Side-chain replacements in an antibody against a Mor domain protein

The starting design was an antibody Fv, a pair of heavy-chain and light-chain variable domains, modelled against a largely helical surface of a Mor transcription activator domain-containing protein from Eubacteriales.

Target sequence: MGYIRAEEILPAEVIELIQNYVDGTNIYIPRKQENRQEWGAKTLYRREIQSRNQLIYRDYLSGRRIKELADAYFLSEKSIQRIIRTEKMSNVGCH

Starting design: VH: QITLKESGPTLVKPTQTLTLTCTFSGFSLTSLGIRISWIRQPPGKALEWLALINHKDQKKNNPSLKSRLTVTKDTSKNQVVLTMTNMDPVDTATYYCARSSTPFEFAYWGQGTLVTVSS VL: DIQMTQSPSSLSTSVGDRVTITCRASQGIINKLAWYQQKPGKAPKLLIYEATNLQSGVASRFSGSGSGTDFTFTISSLQPEDVATYFCQQAELFPATFGQGTKLEIK

Computed backbone of the complex, before any changes:
Amino acid sequence: MGYIRAEEILPAEVIELIQNYVDGTNIYIPRKQENRQEWGAKTLYRREIQSRNQLIYRDYLSGRRIKELADAYFLSEKSIQRIIRTEKMSNVGCH
Amino acid sequence: QITLKESGPTLVKPTQTLTLTCTFSGFSLTSLGIRISWIRQPPGKALEWLALINHKDQKKNNPSLKSRLTVTKDTSKNQVVLTMTNMDPVDTATYYCARSSTPFEFAYWGQGTLVTVSS
Amino acid sequence: DIQMTQSPSSLSTSVGDRVTITCRASQGIINKLAWYQQKPGKAPKLLIYEATNLQSGVASRFSGSGSGTDFTFTISSLQPEDVATYFCQQAELFPATFGQGTKLEIK
């Protein structure tokens, strides 16, 4: 019954890739075999994405346009818009 | 400590292809946001950005030279390779590799290698 | 491409003097401007990023200001070790472009 919104845990670009196969539905992600090295790498990857997204949002606030951000970060404009929307909601909620 | 070092030939004849290797340490090109760029400086002239590559093999080339430039990487060796075709004496310059974590702010540079193009 | 124009091309002044170098972009670049120091035979060293931010490990006598198209780099009190060429670089659009540089000498 409990579900997690994809936007709360996955980067926008990963969501867009998933949407090429399914969208508007619930999916089960199988549990992977635990590995100490793999676990550490996954945690670093999440922090790197968070840092990148914070930089993108900061650049947006400084006046950089969506197209320029997409080009600079090798992301789609849709991904940039989603990142900005997510960061804006996080900053409003955190005060 | 983060270091980068350029290696390759220092003398190239006109029309030949230049191949330069950037070997780096203190980081891996597996991190999101890290980019390796090639930048050159003709003697006494301004720096010119040439190309970049990131961990996903996404690339940008300077439009003025894009047909001449190929950038590739070997993540296992911590290397990035620049290939530049049809060299001309005007391409004589010091060639640098540099790392950035934002698109174009280069905080870490190699020492540079002078490449002379002459007959 | 965005052209970067520096002024002056060279400057000779005394230890302790205030040094001011300007940089103009051919179109607006917001605050996406970096300043570098380069000594003969060496790679550039990043001093200032995003127009005003001092890079870690850089002396506080270096500063930058400006936004849009007009930017200024200042050394508040020139030291002997500051003899070098200084140049700006826009970081707004591909391709990155650099100013021609300002050669700074001591009288």

Every structure and every effect on binding described here came from a model's predictions, and none was measured. Residues are numbered sequentially along each chain.

Heavy-chain S31 and L32 sat against the target helix bearing E48, I49 and R52, while heavy-chain R35, L52, Q58, K60 and P103 gathered around the target's stretch from D71 to F74. Light-chain I30, A91, E92 and L93 met the target between S62 and E68, and light-chain K32 and E50 formed salt bridges with the target's D59 and R58, respectively. Each round was compared with the baseline, meaning the best design up to that point.

Round 1 made the replacement heavy-chain K56A and gave a better predicted binder, which became the baseline. Neither the lysine nor the alanine, in CDR-H2, kept a steady contact with the target. The change removed a long, flexible, positively charged side chain, but the contacts did not explain the gain.

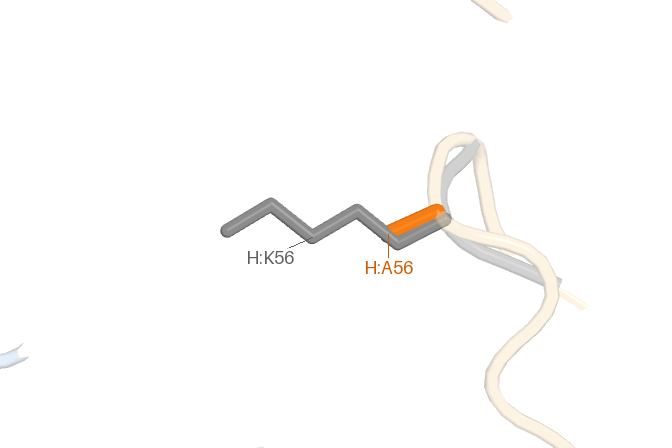
Heavy-chain K56A, with the old side chain gray and the new one orange; target residues, blue in close-ups, are too distant to appear here. Each close-up shows one of several predicted models, with close polar atoms joined by dashes; the text goes by what most predictions agree on, which may be fewer bonds.

In round 2, heavy-chain N54D produced a far poorer predicted binder. The asparagine, also in CDR-H2, had only grazed the target's F74, and the variant could not be placed reliably on the target. Aspartate has nearly the same shape, so the likely cost was a negative charge beside an aromatic ring, or the loss of an amide that helped organize the loop.

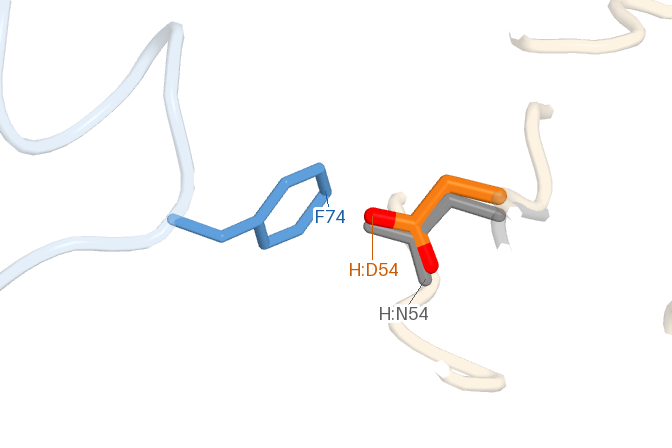
Heavy-chain N54D beside the target's F74.

Round 3 tried heavy-chain L32Y, and the result was a poorer predicted binder. In CDR-H1, the leucine had rested against the target's E48, I49 and R52, with a hydrogen bond from its backbone to E48. Even charged residues offer nonpolar surface along their carbon stems, which suits leucine. The tyrosine variant had no dependable pose, perhaps because its long, rigid ring fitted that surface badly.

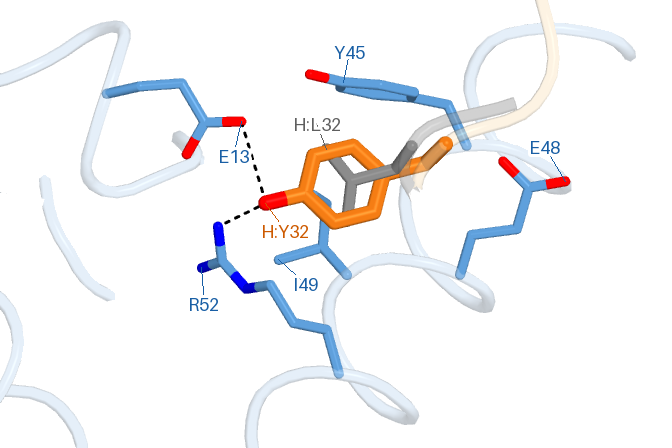
Heavy-chain L32Y with the target's E13, Y45, E48, I49 and R52.

Heavy-chain R35W, in round 4, made the design a much poorer predicted binder. This CDR-H1 arginine had donated a hydrogen bond to the backbone of the target's A72. No convincing arrangement emerged with tryptophan, whose bulky ring probably could not reproduce the reach and hydrogen-bonding geometry of arginine.

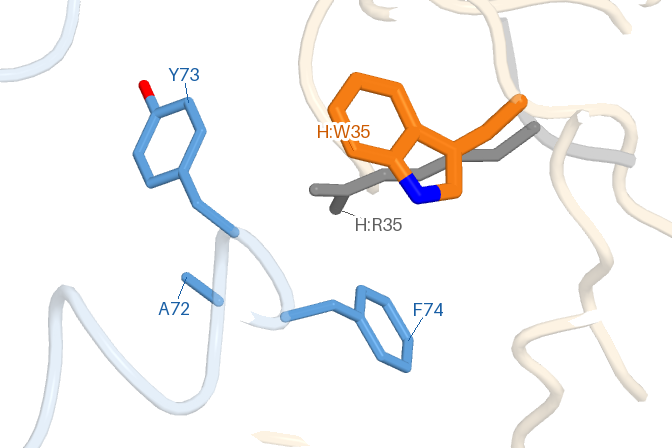
Heavy-chain R35W near the target's A72, Y73 and F74.

With light-chain F94L, round 5 yielded a poorer predicted binder. The CDR-L3 phenylalanine had made only slight contact with the target's D71, yet the leucine variant's position on the target was uncertain. So small a contact hardly explained the loss, though the larger ring may have filled space or supported neighbouring loops.

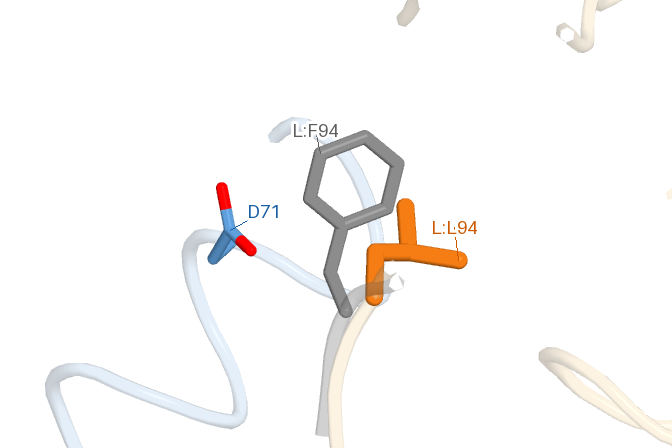
Light-chain F94L beside the target's D71.

Round 6 introduced heavy-chain Q58N, which was about as good a predicted binder as the baseline and was not kept. The CDR-H2 glutamine had both leaned on the target's F74 and hydrogen-bonded to its backbone. Asparagine, one carbon shorter, kept the packing and lost the bond, suggesting that this bond contributed little.

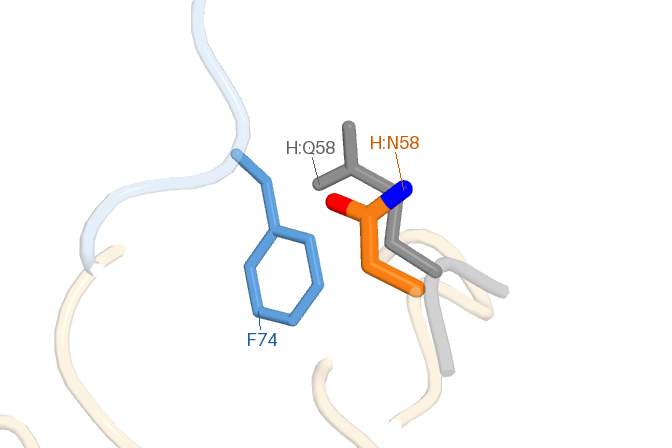
Heavy-chain Q58N with the target's F74.

Round 7 combined heavy-chain S31T with light-chain L93Y, and the pair made a poorer predicted binder. The serine had hydrogen-bonded to the target's E48, and the CDR-L3 leucine had lain against the target's E68. Both replacements added bulk, which may have crowded these contacts, but the new pose was unreliable and neither change could be blamed alone.

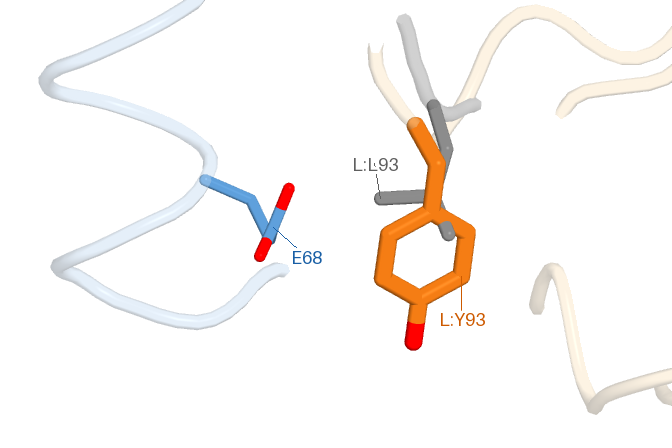
Light-chain L93Y next to the target's E68.

In round 8, heavy-chain L32V and Q58I together gave a far poorer predicted binder. The leucine had covered the target's E48, I49 and R52, and the glutamine had met the target's F74. Valine and isoleucine both branch close to the backbone, which can constrain a loop, and valine has less reach than leucine. Either effect might have mattered, but no trustworthy pose was found and the two replacements could not be separated.

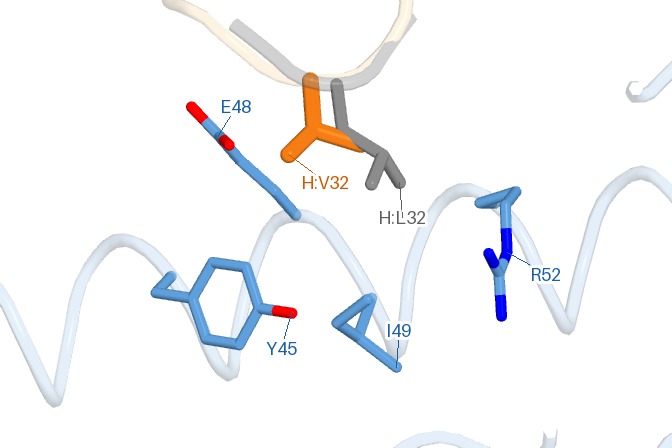
Heavy-chain L32V, with the variant laid onto the earlier design's pose, beside the target's Y45, E48, I49 and R52.

Light-chain E92H followed in round 9. It was a better predicted binder and joined heavy-chain K56A in the baseline. The CDR-L3 glutamate had formed a salt bridge with the target's R64 but also sat near the target's negative E68. Histidine kept the packing and backbone hydrogen bond with R64 and exchanged the salt bridge for a further hydrogen bond. Relief of the repulsion from E68 plausibly outweighed the lost charge pair, a reminder to judge a salt bridge together with its neighbours. A close approach of like charges between light-chain K32 and the target's R58 also disappeared.

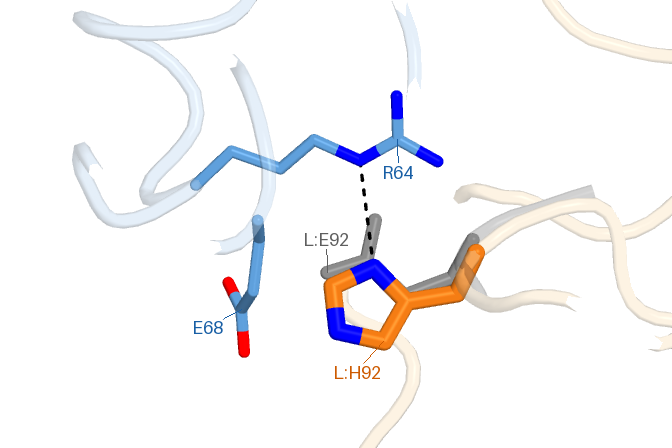
Light-chain E92H with the target's R64 and E68.

Round 10, heavy-chain S31A, left the design a poorer predicted binder. Serine's hydroxyl had hydrogen-bonded to the target's E48, whereas alanine merely brushed that residue. Since the two side chains differ only by the hydroxyl, the missing bond was the likeliest cause. Threonine in round 7 had retained a hydroxyl, but came with an extra methyl group and a second replacement.

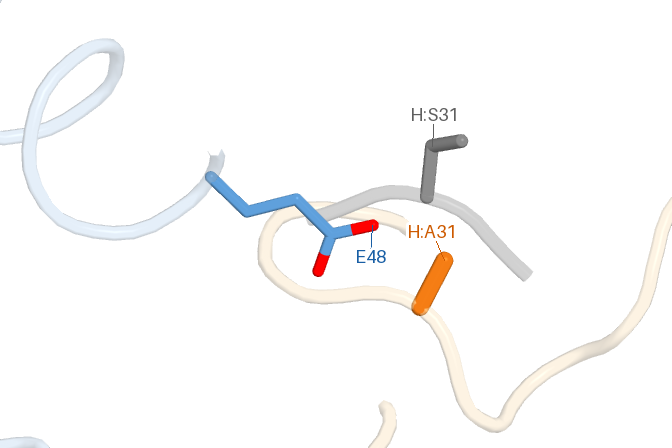
Heavy-chain S31A beside the target's E48.

After heavy-chain L52I in round 11, the design was neither a better nor a poorer predicted binder, so the baseline stood. The CDR-H2 leucine had packed against the target's F74, which isoleucine scarcely reached. Elsewhere, light-chain H92 gained packing and a hydrogen bond with the target's E68, while light-chain K32 came near the like-charged target residue R64. These gains and losses may have cancelled.

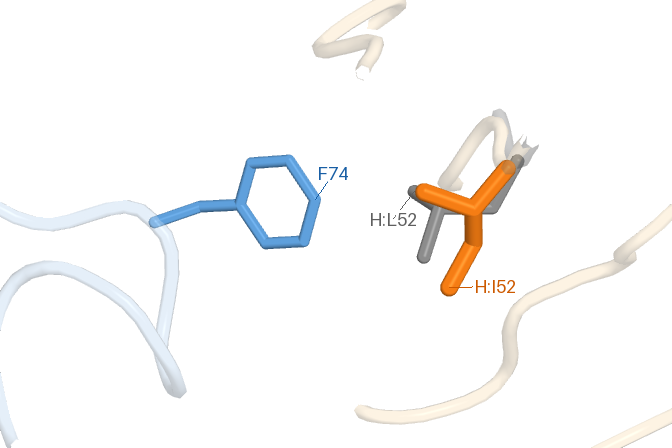
Heavy-chain L52I near the target's F74, with the old binder laid onto the new pose.

Round 12 paired heavy-chain L52W with light-chain A91G, and a much poorer predicted binder resulted. The leucine had contacted the target's F74, and the CDR-L3 alanine had made a backbone hydrogen bond to the target's R64. The variant could not be positioned with confidence. Tryptophan may have been too large, or glycine may have loosened its loop, but their effects were not tested apart.

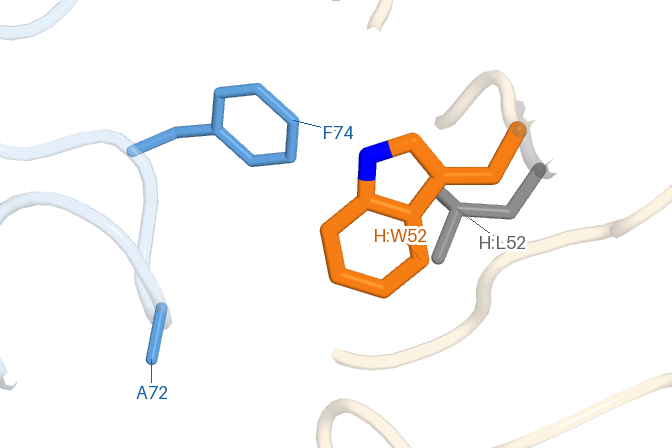
Heavy-chain L52W with the target's A72 and F74.

Round 13 paired heavy-chain T102L with light-chain A91Y and gave a better predicted binder, so both entered the baseline. In CDR-H3, threonine had only skimmed the target's Y73, whereas leucine nestled against the target's R52, L55 and Y73. The new light-chain tyrosine lost alanine's backbone hydrogen bond to the target's R64 and made little contact with it.

Around these changes, heavy-chain F104 gained packing with the target's Y73, as did light-chain H92 with the target's E68. Light-chain I30 left the target's G63, and light-chain K32 drew near the positive charge of the target's R64. Covering a nonpolar patch with leucine was a plausible source of the gain, but the credit belonged to the pair.

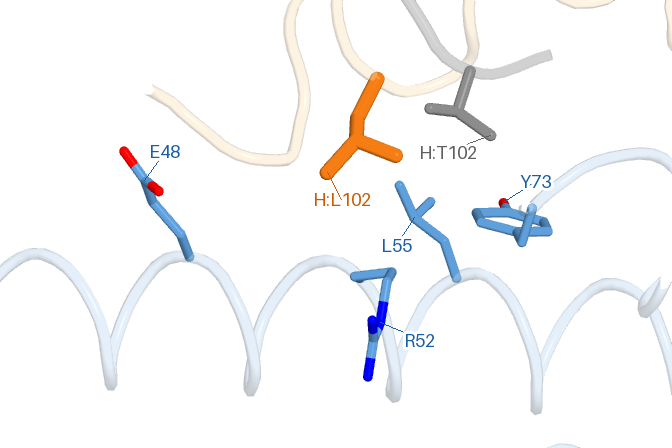
Heavy-chain T102L with the target's E48, R52, L55 and Y73.

Heavy-chain L102D, in round 14, turned the design into a far poorer predicted binder. Aspartate still lay against the target's Y73 but lost the contacts with R52 and L55, and it formed no salt bridge with that arginine. Light-chain F94 also lost its packing with the target's F74, and gains elsewhere, including a backbone hydrogen bond from light-chain Y91 to the target's R64, did not compensate. The patch appeared to favor nonpolar bulk over a short, charged group that is costly to remove from water.

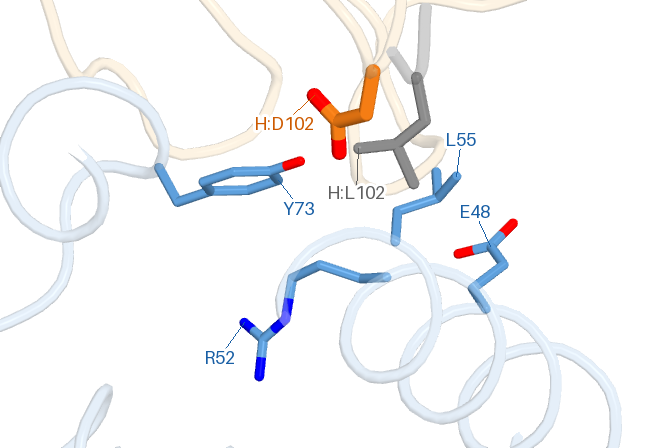
Heavy-chain L102D with the target's E48, R52, L55 and Y73.

Round 15 tested heavy-chain Q58R, a comparable predicted binder that was not carried forward. Like glutamine, arginine rested on the target's F74 and hydrogen-bonded to its backbone. The added charge found no salt-bridge partner, which may be why it brought no benefit.

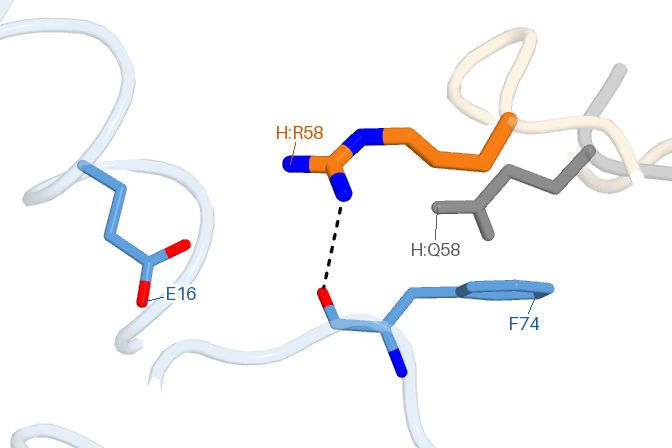
Heavy-chain Q58R with the target's E16 and F74.

In round 16, heavy-chain Q58M and P103L made a poorer predicted binder. Methionine kept the packing with the target's F74 but lost the hydrogen bond. In CDR-H3, the new leucine settled against the target's L55, which proline had hardly reached, while heavy-chain L102 lost L55 and heavy-chain F104 lost the target's Y73. Because the hydrogen bond had seemed dispensable in round 6, a loop disturbed by losing its rigid proline was a reasonable suspect, though neither replacement was tried alone.

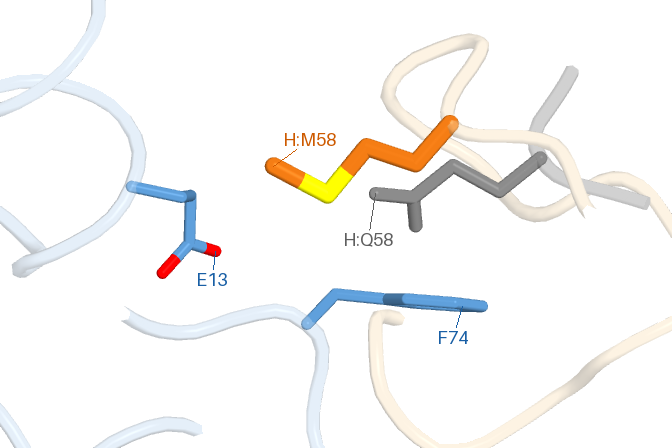
Heavy-chain Q58M with the target's E13 and F74.

The best design overall was the baseline from round 13, carrying heavy-chain K56A and T102L with light-chain A91Y and E92H. It was a far better predicted binder than the start, and its interface was modelled with moderate confidence.

Final design: VH: QITLKESGPTLVKPTQTLTLTCTFSGFSLTSLGIRISWIRQPPGKALEWLALINHADQKKNNPSLKSRLTVTKDTSKNQVVLTMTNMDPVDTATYYCARSSLPFEFAYWGQGTLVTVSS VL: DIQMTQSPSSLSTSVGDRVTITCRASQGIINKLAWYQQKPGKAPKLLIYEATNLQSGVASRFSGSGSGTDFTFTISSLQPEDVATYFCQQYHLFPATFGQGTKLEIK

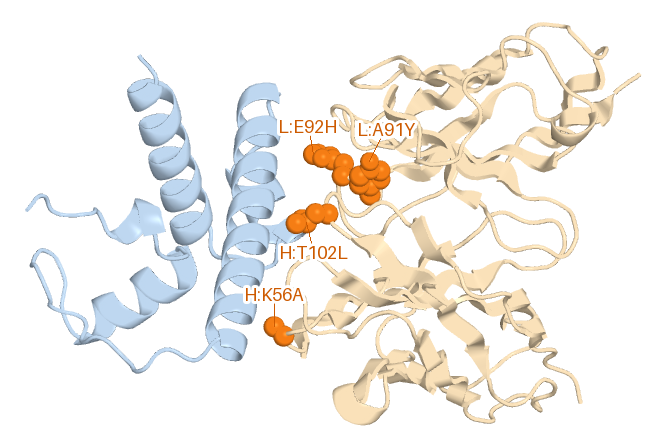
The whole final complex, with the target pale blue, the binder pale orange and the side chains that differ from the start as orange spheres.

Taken together, the predictions favored medium-sized nonpolar side chains on the target's helices: heavy-chain L32 against Y45, E48, I49 and R52, and heavy-chain L102 against R52, L55 and Y73. They also favored well-placed hydrogen-bond donors, with heavy-chain S31 reaching the target's E48 and heavy-chain R35 the backbone of the target's A72. Between the target's oppositely charged R64 and E68, histidine served better than glutamate at light-chain 92. Around the target's D71 and F74, the preferred design retained light-chain F94 and heavy-chain N54, along with an untested salt bridge from heavy-chain K60. Heavy-chain 52 accepted leucine or isoleucine, and heavy-chain 58 accepted glutamine, asparagine or arginine. Alanine was preferred to lysine at heavy-chain 56, for no reason visible in the contacts.

The predictions argued against aspartate at heavy-chain 54 or 102, large aromatic rings at heavy-chain 32 or 35, and removal of the hydroxyl at heavy-chain 31 or the ring at light-chain 94. On the weaker evidence of paired replacements, they also favored keeping heavy-chain P103 and avoiding glycine at light-chain 91 and large rings at heavy-chain 52 or light-chain 93.